Biochemist: This site on an RNA-binding protein from a Lachnospiraceae bacterium mixes exposed hydrophobic side chains with acidic and basic ones. How can a nanobody cover the greasy parts while accommodating both kinds of charge?

The target sequence is: MKGEFAGSVSGHDKGRIYVIIEEHEDSVMLCDGKHRTLDRLKKKNRKHVQIVKRHIFNEVIIEKLSGGEEVTDEEIKRAIRLYCRERGNDSILKGDRTGSN

The starting nanobody is: QVQLVESGGGLVQAGGSLRLSCAASGSTSSIYAMGWYRQAPGKERELVAAIQNSPSSTYYADSVKGRFTISRDNAKNTVYLQMNSLKPEDTAVYYCAAADIEVMQVYWGQGTQVTVSS

The two are predicted to dock like this:
């Protein structure tokens, strides 16, 4: 799951898209490069996120995270914005905005 | 600027094979992943296979696992999609895609038609 896009399905941030940065037994650590940066990851229960369809930019993020290359908040923010613009929302992304500037 | 040129599509009988090629040219130093999407009439475009800049890391959609193989020739800036055991549901326009991290965009090829007859 590390490097994949995930949508929040519950709570105050329902419908928001993140990148999964860390994966733990019952939780995931999330970044959107904006409200939750790489130095301020958001922790959510696994049950409260859903993996969205694979996008070619996931391959970029997965490569960087796996290969020890530095990924940046700007790259994460822009990747999420691109995904939201190109694909539209999955059924779990009610109220999602197209990655505000 | 990155230009992607696809080739290798065509008509083939079910059970047959095709090999797609996608040659990338231009400013390719910021391309971190390349892959193939397909779009059948009336359907959304879907990612079929992708290959990362790092060695051997690949993605396949479940519908093509074990039948399709993506590979890369870095010397030629070319990616290939070997498609075996083709089925009528593989009929689609196949598009090469390249993910550019510097400009945060996807470059697209023109598309090549693959038609699998029963």
């Amino acid at each position: 799951m590390k490097g994949e896009f995930a949508g929040s399905v519950s709570g105050h941030d329902k419908g928001r898209i993140y990148v999964i940065i860390e994966e733990h037994e019952d939780s995931v650590m999330l970044c959107d490069g904006k409200h939750r940066t790489l130095d301020r990851l958001k922790k959510k229960n696994r049950k409260h996120v859903q993996i969205v369809k694979r996008h070619i930019f996931n391959e970029v993020i997965i490569e960087k995270l796996s290969g020890g290359e530095e990924v940046t908040d700007e790259e994460i923010k822009r990747a999420i914005r691109l995904y939201c613009r190109e694909r539209g929302n999955d059924s779990i992304l009610k109220g999602d905005r197209t990655g505000s500037n | 600027q990155v230009q992607l040129v696809e080739s290798g599509g065509g008509l083939v009988q079910a059970g047959g094979s095709l090999r797609l090629s996608c040659a990338a040219s231009g400013s390719t130093s910021s391309i971190y992943a390349m892959g193939w999407y397909r779009q059948a009439p009336g359907k959304e475009r879907e990612l079929v296979a992708a290959i990362q800049n790092s060695p051997s890391s690949t993605y396949y959609a479940d519908s093509v696992k074990g039948r399709f193989t993506i590979s890369r020739d870095n010397a030629k800036n070319t990616v290939y999609l070997q498609m075996n055991s083709l089925k009528p549901e593989d009929t689609a326009v196949y598009y090469c895609a390249a993910a550019d991290i510097e400009v945060m965009q996807v470059y697209w090829g023109q598309g090549t038609q693959v038609t699998v007859s029963s």

Structural biologist: None of these binders has been made or tested, so every structure and outcome is a prediction. Numbering runs sequentially along each chain, without antibody conventions.

Biochemist: The first trial changes binder alanine 33 to valine, proline 55 to serine and glutamine 105 to glutamate. Ala33 grazes target Ile56, Glu59 and Val60, Pro55 has no steady contact, and Gln105 brushes target Phe57 and Leu82. Would the binder hold more firmly?

Structural biologist: Yes, more firmly, by prediction, making this the running best. Val33 packs against the residues alanine only grazed, Ser55 hydrogen-bonds to target Glu63, and Glu105 stays peripheral. Better filling and the new bond may both contribute.

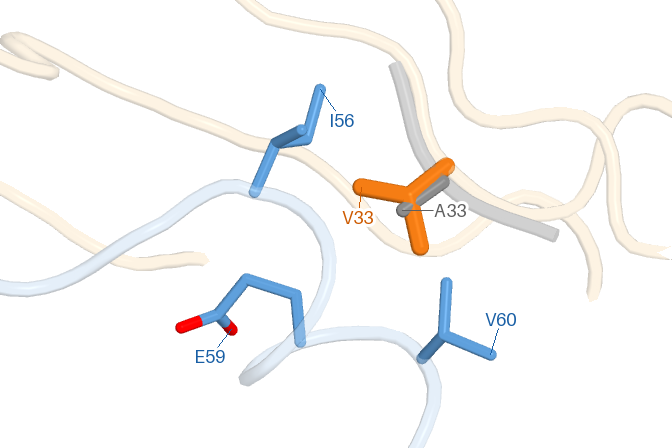
Alanine 33 to valine beside target Ile56, Glu59 and Val60, with the old side chain gray, the new orange and the target blue. In every panel, a dashed line is a polar contact in that particular model; only those that persist from model to model count as bonds in the text.

Biochemist: Binder Asp100 only skims target Phe57. Would aspartate 100 to lysine disrupt binding?

Structural biologist: Yes, predicted binding suffers. Lysine finds no steady partner, although binder Ile101 gains target Lys64. The contacts don't explain the loss.

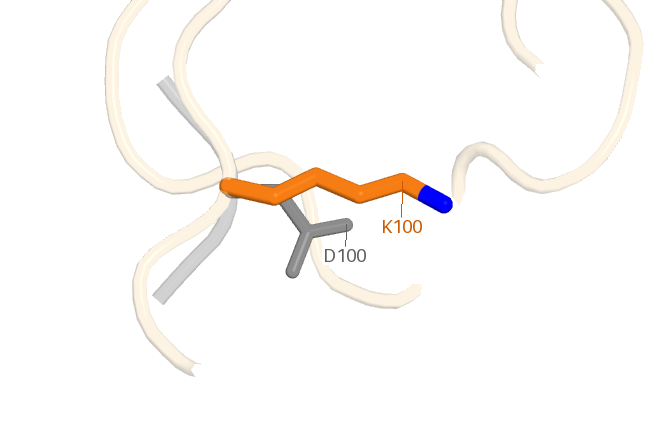
Aspartate 100 to lysine, with no target residue close enough to draw.

Biochemist: Binder Ser54 brushes target Glu63, and Tyr59 lies against target Arg54 and Glu59. With serine 54 to asparagine and tyrosine 59 to arginine, is binding tighter than in the running best?

Structural biologist: No, it is modelled as less tight. Asn54 just reaches target Glu69. Arg59 forms a salt bridge with target Glu59 but sits near target Arg54, where repulsion may offset the gain.

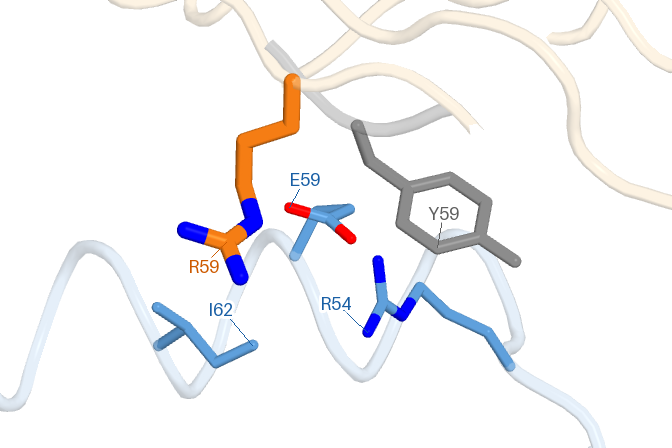
Tyrosine 59 to arginine, with target Arg54, Glu59 and Ile62.

Biochemist: Next are glutamine 52 to asparagine, methionine 104 to glutamate and glutamate 105 to glutamine. Gln52 bonds to the target's Glu59 backbone, Met104 rests on target Phe57, Glu75 and Arg78, and Glu105 is peripheral. Which way does affinity shift?

Structural biologist: Sharply downward, in the prediction. Glu104 bridges to target Arg81 and Arg85 but leaves Phe57, the shorter Asn52 loses the backbone bond, and Gln105 hardly engages. Either loss could matter.

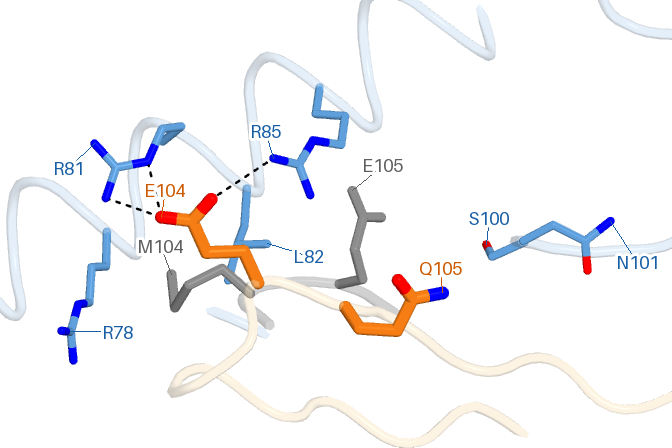
Methionine 104 to glutamate and glutamate 105 to glutamine near target Arg78, Arg81, Leu82 and Arg85, with the old binder overlaid on the new pose.

Biochemist: Does methionine 104 to glutamate alone, replacing that same residue on target Phe57, impair binding?

Structural biologist: Yes, predicted binding is badly impaired. Glu104 pairs with target Arg81 and bonds through its backbone to Arg85, but the Phe57 contact goes, as does binder Ile101's packing on target Val60. In this design, the salt bridge apparently cannot repay the lost packing.

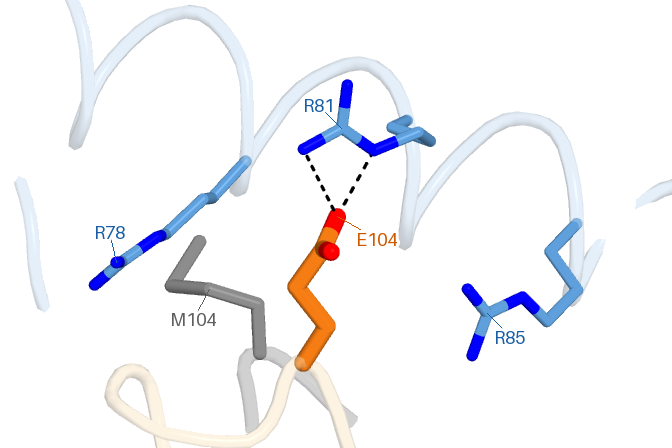
Methionine 104 to glutamate near target Arg78, Arg81 and Arg85, with the old binder overlaid on the new pose.

Biochemist: Binder Tyr32 covers target Val60, Glu63 and Lys64 and bonds to Glu69, while Gln52 holds target Glu59 and Glu105 contributes little contact. Would tyrosine 32 to aspartate, glutamine 52 to arginine and glutamate 105 to arginine give a firmer hold?

Structural biologist: No, a looser one is expected. Arg52 bridges to target Glu63, but Asp32 and Arg105 scarcely engage, and the pose shifts, pulling binder Ala99 off target Ile56 and Phe57. No single mutation can be blamed.

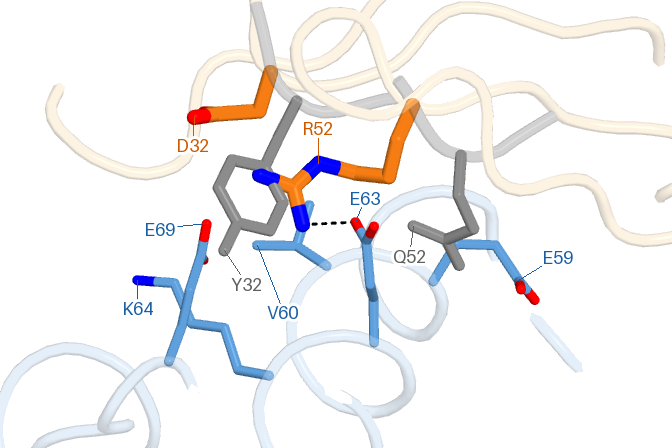
Glutamine 52 to arginine and tyrosine 32 to aspartate, with target Glu59, Val60, Glu63, Lys64 and Glu69.

Biochemist: Binder Ser55 bonds to target Glu63, Tyr59 rests on target Arg54 and Glu59, and Ala97 skims target Ile56. Would serine 55 to arginine, tyrosine 59 to serine and alanine 97 to proline disrupt binding?

Structural biologist: Yes, severely, in the model. The pose moves, and although Pro97 meets target Ile56 and Ser59 bonds to target Glu59, Arg55 finds no lasting partner. Losing the Glu63 bond and the aromatic ring probably outweighs those gains.

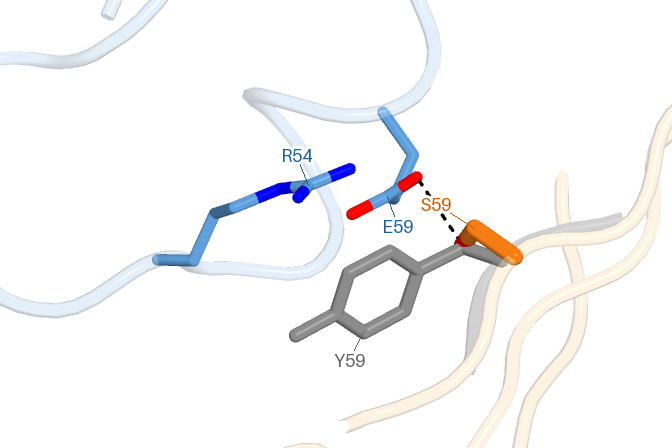
Tyrosine 59 to serine near target Arg54 and Glu59, with the old binder overlaid on the new pose.

Biochemist: Take tyrosine 59 to asparagine alone, again replacing the ring on target Arg54 and Glu59. Does that bind more tightly than the running best?

Structural biologist: No, far less tightly, by prediction, even though Asn59 hydrogen-bonds to both. This suggests that a broad ring against the arginine is worth more than polar bonds that water can also supply.

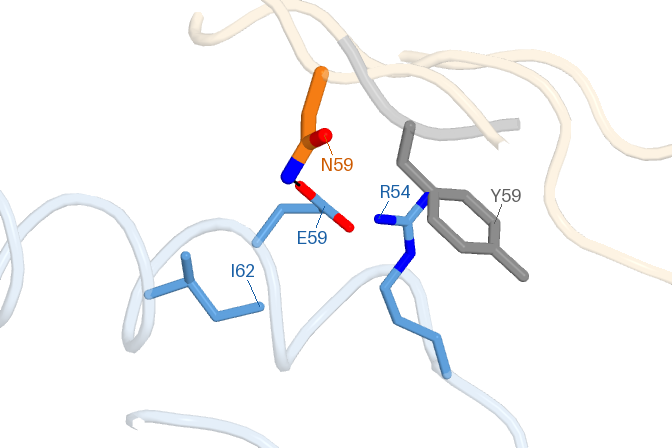
Tyrosine 59 to asparagine, with target Arg54, Glu59 and Ile62.

Biochemist: Binder Gln52 contacts target Glu59 and Glu63, and Ala99 sits on target Ile56 and Phe57. Where do glutamine 52 to arginine and alanine 99 to leucine send affinity?

Structural biologist: Upward; predicted affinity rises, and this becomes the running best. In a shifted pose, Arg52 bridges to target Glu59 despite the nearby target Arg54, and Leu99 puts a larger hydrophobic group on Ile56 and Phe57. Both plausibly help, but neither is isolated.

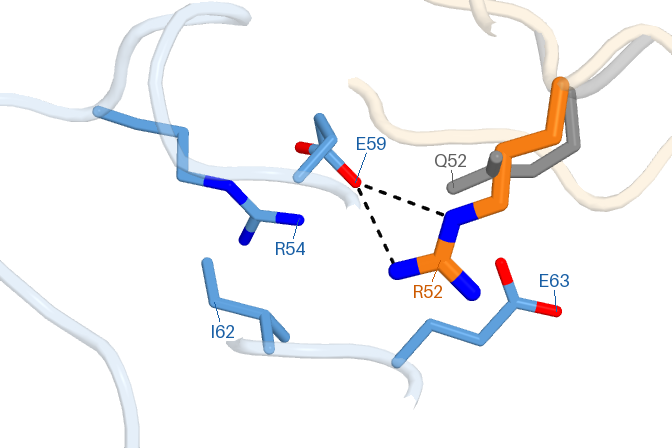
Glutamine 52 to arginine near target Arg54, Glu59, Ile62 and Glu63, with the old binder overlaid on the new pose.

Biochemist: Binder Tyr32 now lies on target Glu59 and Val60 and bonds to Glu63. Does tyrosine 32 to isoleucine impair binding?

Structural biologist: Yes, greatly, according to the model. Ile32 keeps only Val60, while binder Leu47 and Trp108 lose target Ile56 and Phe57 respectively. A branched, nonpolar side chain may suit this acidic neighborhood poorly.

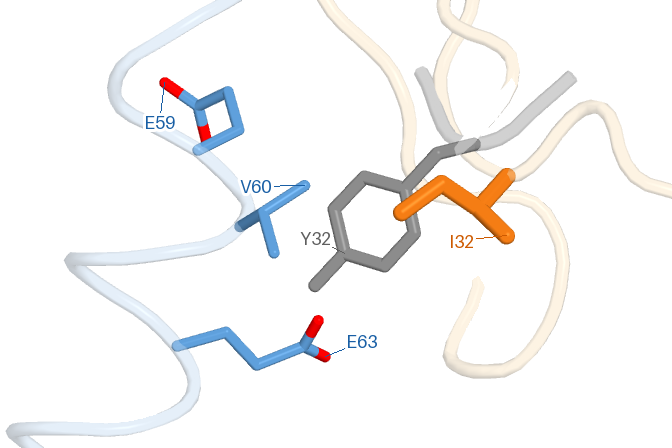
Tyrosine 32 to isoleucine, with target Glu59, Val60 and Glu63.

Biochemist: Binder Tyr59 lies on target Arg54, Ile101 grazes target Val60, and Val106 meets target Phe57, Leu82 and Glu86. Would tyrosine 59 to glutamine, isoleucine 101 to valine and valine 106 to tyrosine firm up the hold?

Structural biologist: No, the computed hold is much weaker. Val101 packs on Val60 and Tyr106 keeps valine's partners, but the pose shifts and Gln59 moves to target His55 and Ile56. Losing the ring on target Arg54 is again a likely cost.

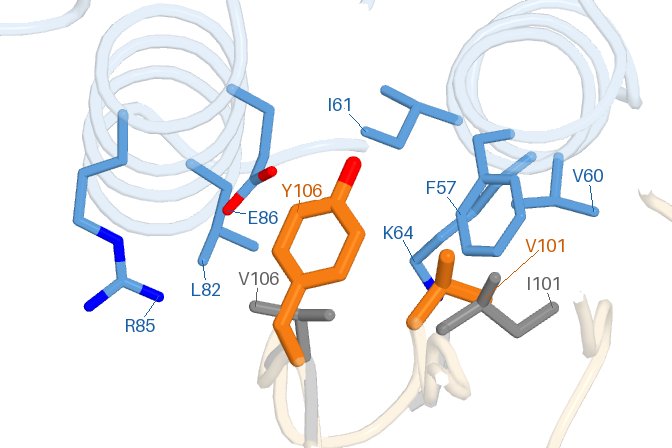
Valine 106 to tyrosine and isoleucine 101 to valine near target Phe57, Val60, Leu82 and Glu86, with the old binder overlaid on the new pose.

Biochemist: Would tyrosine 32 to leucine, valine 103 to aspartate and valine 106 to serine disrupt binding? Tyr32 and Val106 have the contacts just described, and Val103 brushes target Arg78.

Structural biologist: Yes, predicted binding deteriorates sharply. The model cannot place the nanobody reliably, so there are no contacts to interpret.

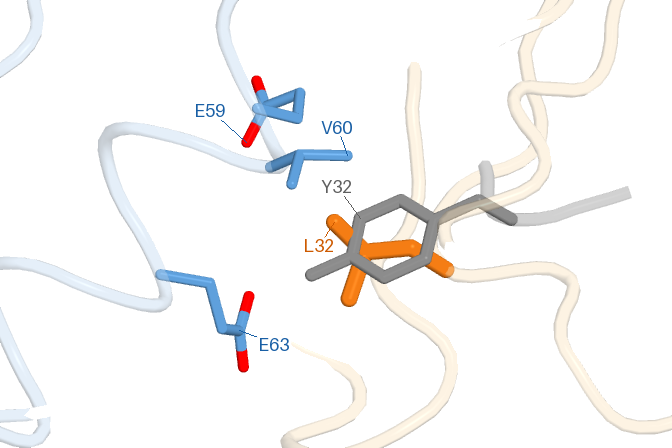
Tyrosine 32 to leucine, with target Glu59, Val60 and Glu63.

Biochemist: Binder Val33 nestles against target Ile56 and Glu59, and Arg52 pairs with that glutamate. Do valine 33 to tyrosine and arginine 52 to histidine bind more tightly than the running best?

Structural biologist: No, much less tightly, by prediction, and the pose is again uncertain. Crowding at 33 or a lost charge at 52 could be responsible, but both are guesses.

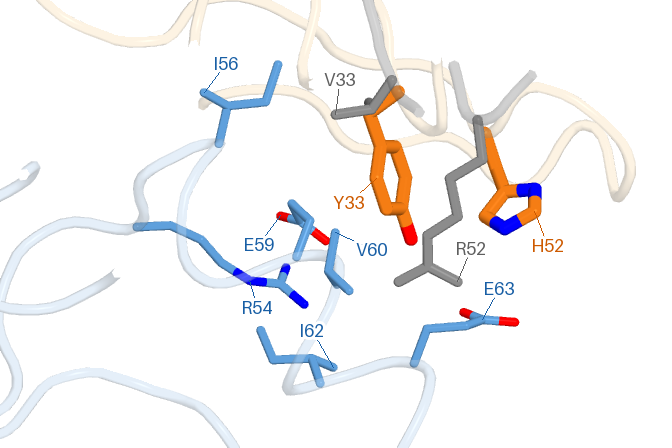
Valine 33 to tyrosine and arginine 52 to histidine, with target Ile56, Glu59, Val60 and Glu63.

Biochemist: Binder Ile101 only skims target Val60. Which way does isoleucine 101 to valine alone move affinity?

Structural biologist: Neither way; predicted affinity is about unchanged, so isoleucine stays. Val101 does pack on Val60, but either small branched residue seems adequate. This mutation alone therefore doesn't explain the earlier triple's decline.

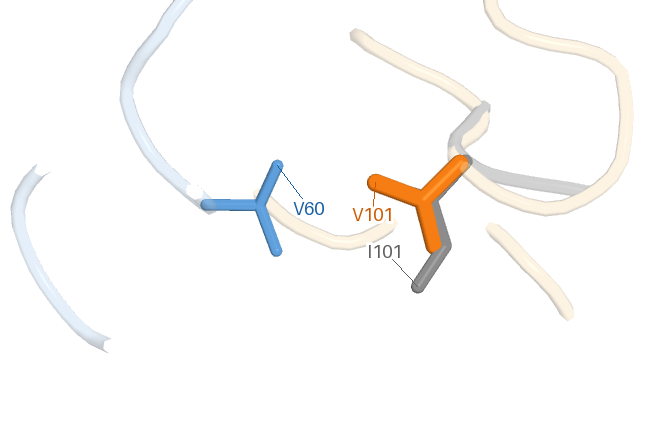
Isoleucine 101 to valine, with target Val60.

Biochemist: Binder Glu105 now forms a salt bridge with target Arg85, and Tyr32 still bonds to target Glu63. Do tyrosine 32 to glycine and glutamate 105 to phenylalanine impair binding?

Structural biologist: Yes, heavily, in the prediction. Neither new residue keeps steady contact, the pose shifts, and binder Tyr37 leaves target His55. Removing two polar links at once probably contributes.

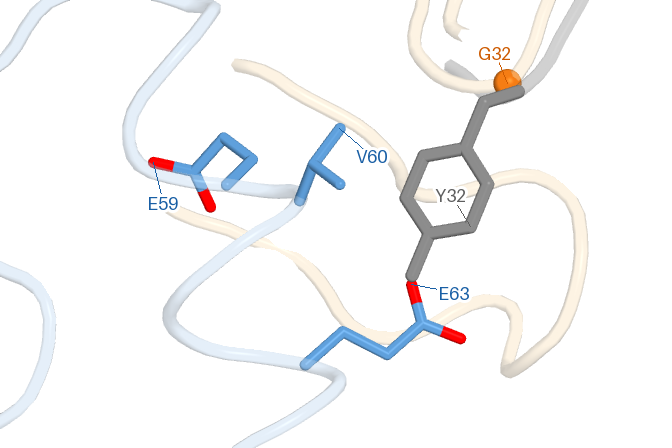
Tyrosine 32 to glycine, with target Glu59, Val60 and Glu63.

Biochemist: Would tyrosine 32 to asparagine, replacing that ring on target Glu59, Val60 and Glu63, give a firmer hold?

Structural biologist: Yes, a firmer one is predicted, and it becomes the running best. Asn32 merely grazes Val60, but binder Arg52 gains a bond to the target's Glu59 backbone and Ser55 regains target Glu63, while binder Trp108 loses contacts. Perhaps a small, neutral, polar residue lets its neighbors settle where isoleucine does not.

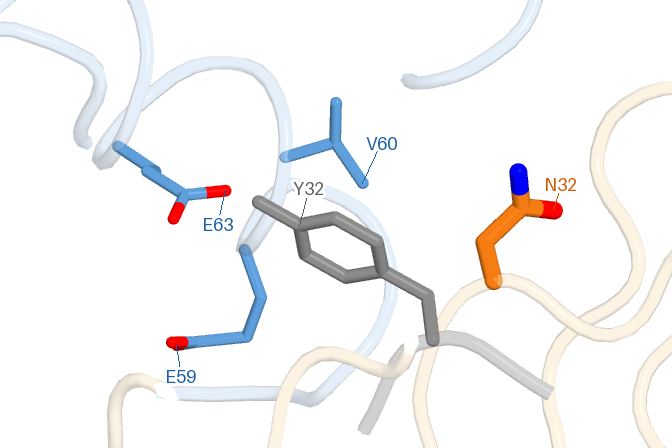
Tyrosine 32 to asparagine, with target Glu59, Val60 and Glu63.

Biochemist: Binder Ser54 has no steady partner, Met104 now lies on target Arg78, Arg81 and Leu82, and Val106 on target Phe57 and Glu86. Would serine 54 to arginine, methionine 104 to glutamate and valine 106 to serine disrupt binding?

Structural biologist: No, predicted binding improves, and all three are kept. Binder Arg54 bridges to target Glu63 and Glu69, Glu104 bridges to target Arg78 and Arg81 despite nearby Glu74, and Ser106 bonds to Glu86. Glutamate may be tolerable now because Met104 has already left target Phe57, which binder Leu99 covers. Its partner mutations could also be compensating.

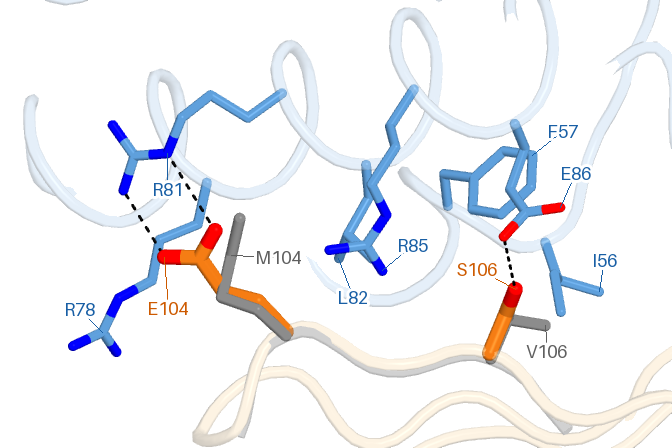
Methionine 104 to glutamate and valine 106 to serine, with target Phe57, Arg78, Arg81, Leu82 and Glu86.

Biochemist: Which design is best overall?

Structural biologist: That last one, predicted to bind far better than the start, with a confidently modelled interface.

Its sequence is: QVQLVESGGGLVQAGGSLRLSCAASGSTSSINVMGWYRQAPGKERELVAAIRNRSSSTYYADSVKGRFTISRDNAKNTVYLQMNSLKPEDTAVYYCAALDIEVEESYWGQGTQVTVSS

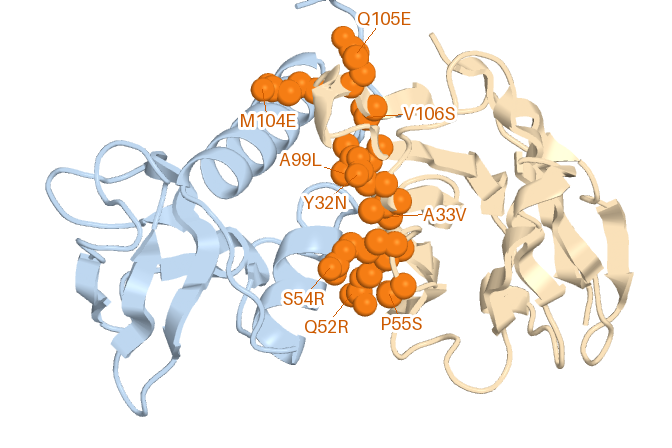
The final complex, with the target pale blue, the binder pale orange and side chains that differ from the start as orange spheres.

Biochemist: So what does this target want?

Structural biologist: The predictions favor hydrophobic cover for target Ile56, Phe57, Val60 and Leu82, shared among binder Val33, Tyr37, Leu47, Leu99 and Ile101, and a tyrosine at binder position 59 against target Arg54. Around that core, they favor matched charges and hydrogen bonds. Binder Arg52, Arg54, Ser55 and Ser57 face target Glu59, Glu63 and Glu69, binder Glu104 and Glu105 face target Arg78, Arg81 and Arg85, and binder Ser106 meets target Glu86. Most of these substitutions arrive in groups, so their individual worth is uncertain.

At binder position 32, asparagine is favored and isoleucine is not. The predictions also argue against lysine at 100, against trading Tyr59 for a polar side chain, and against buying a salt bridge at the cost of packing on target Phe57.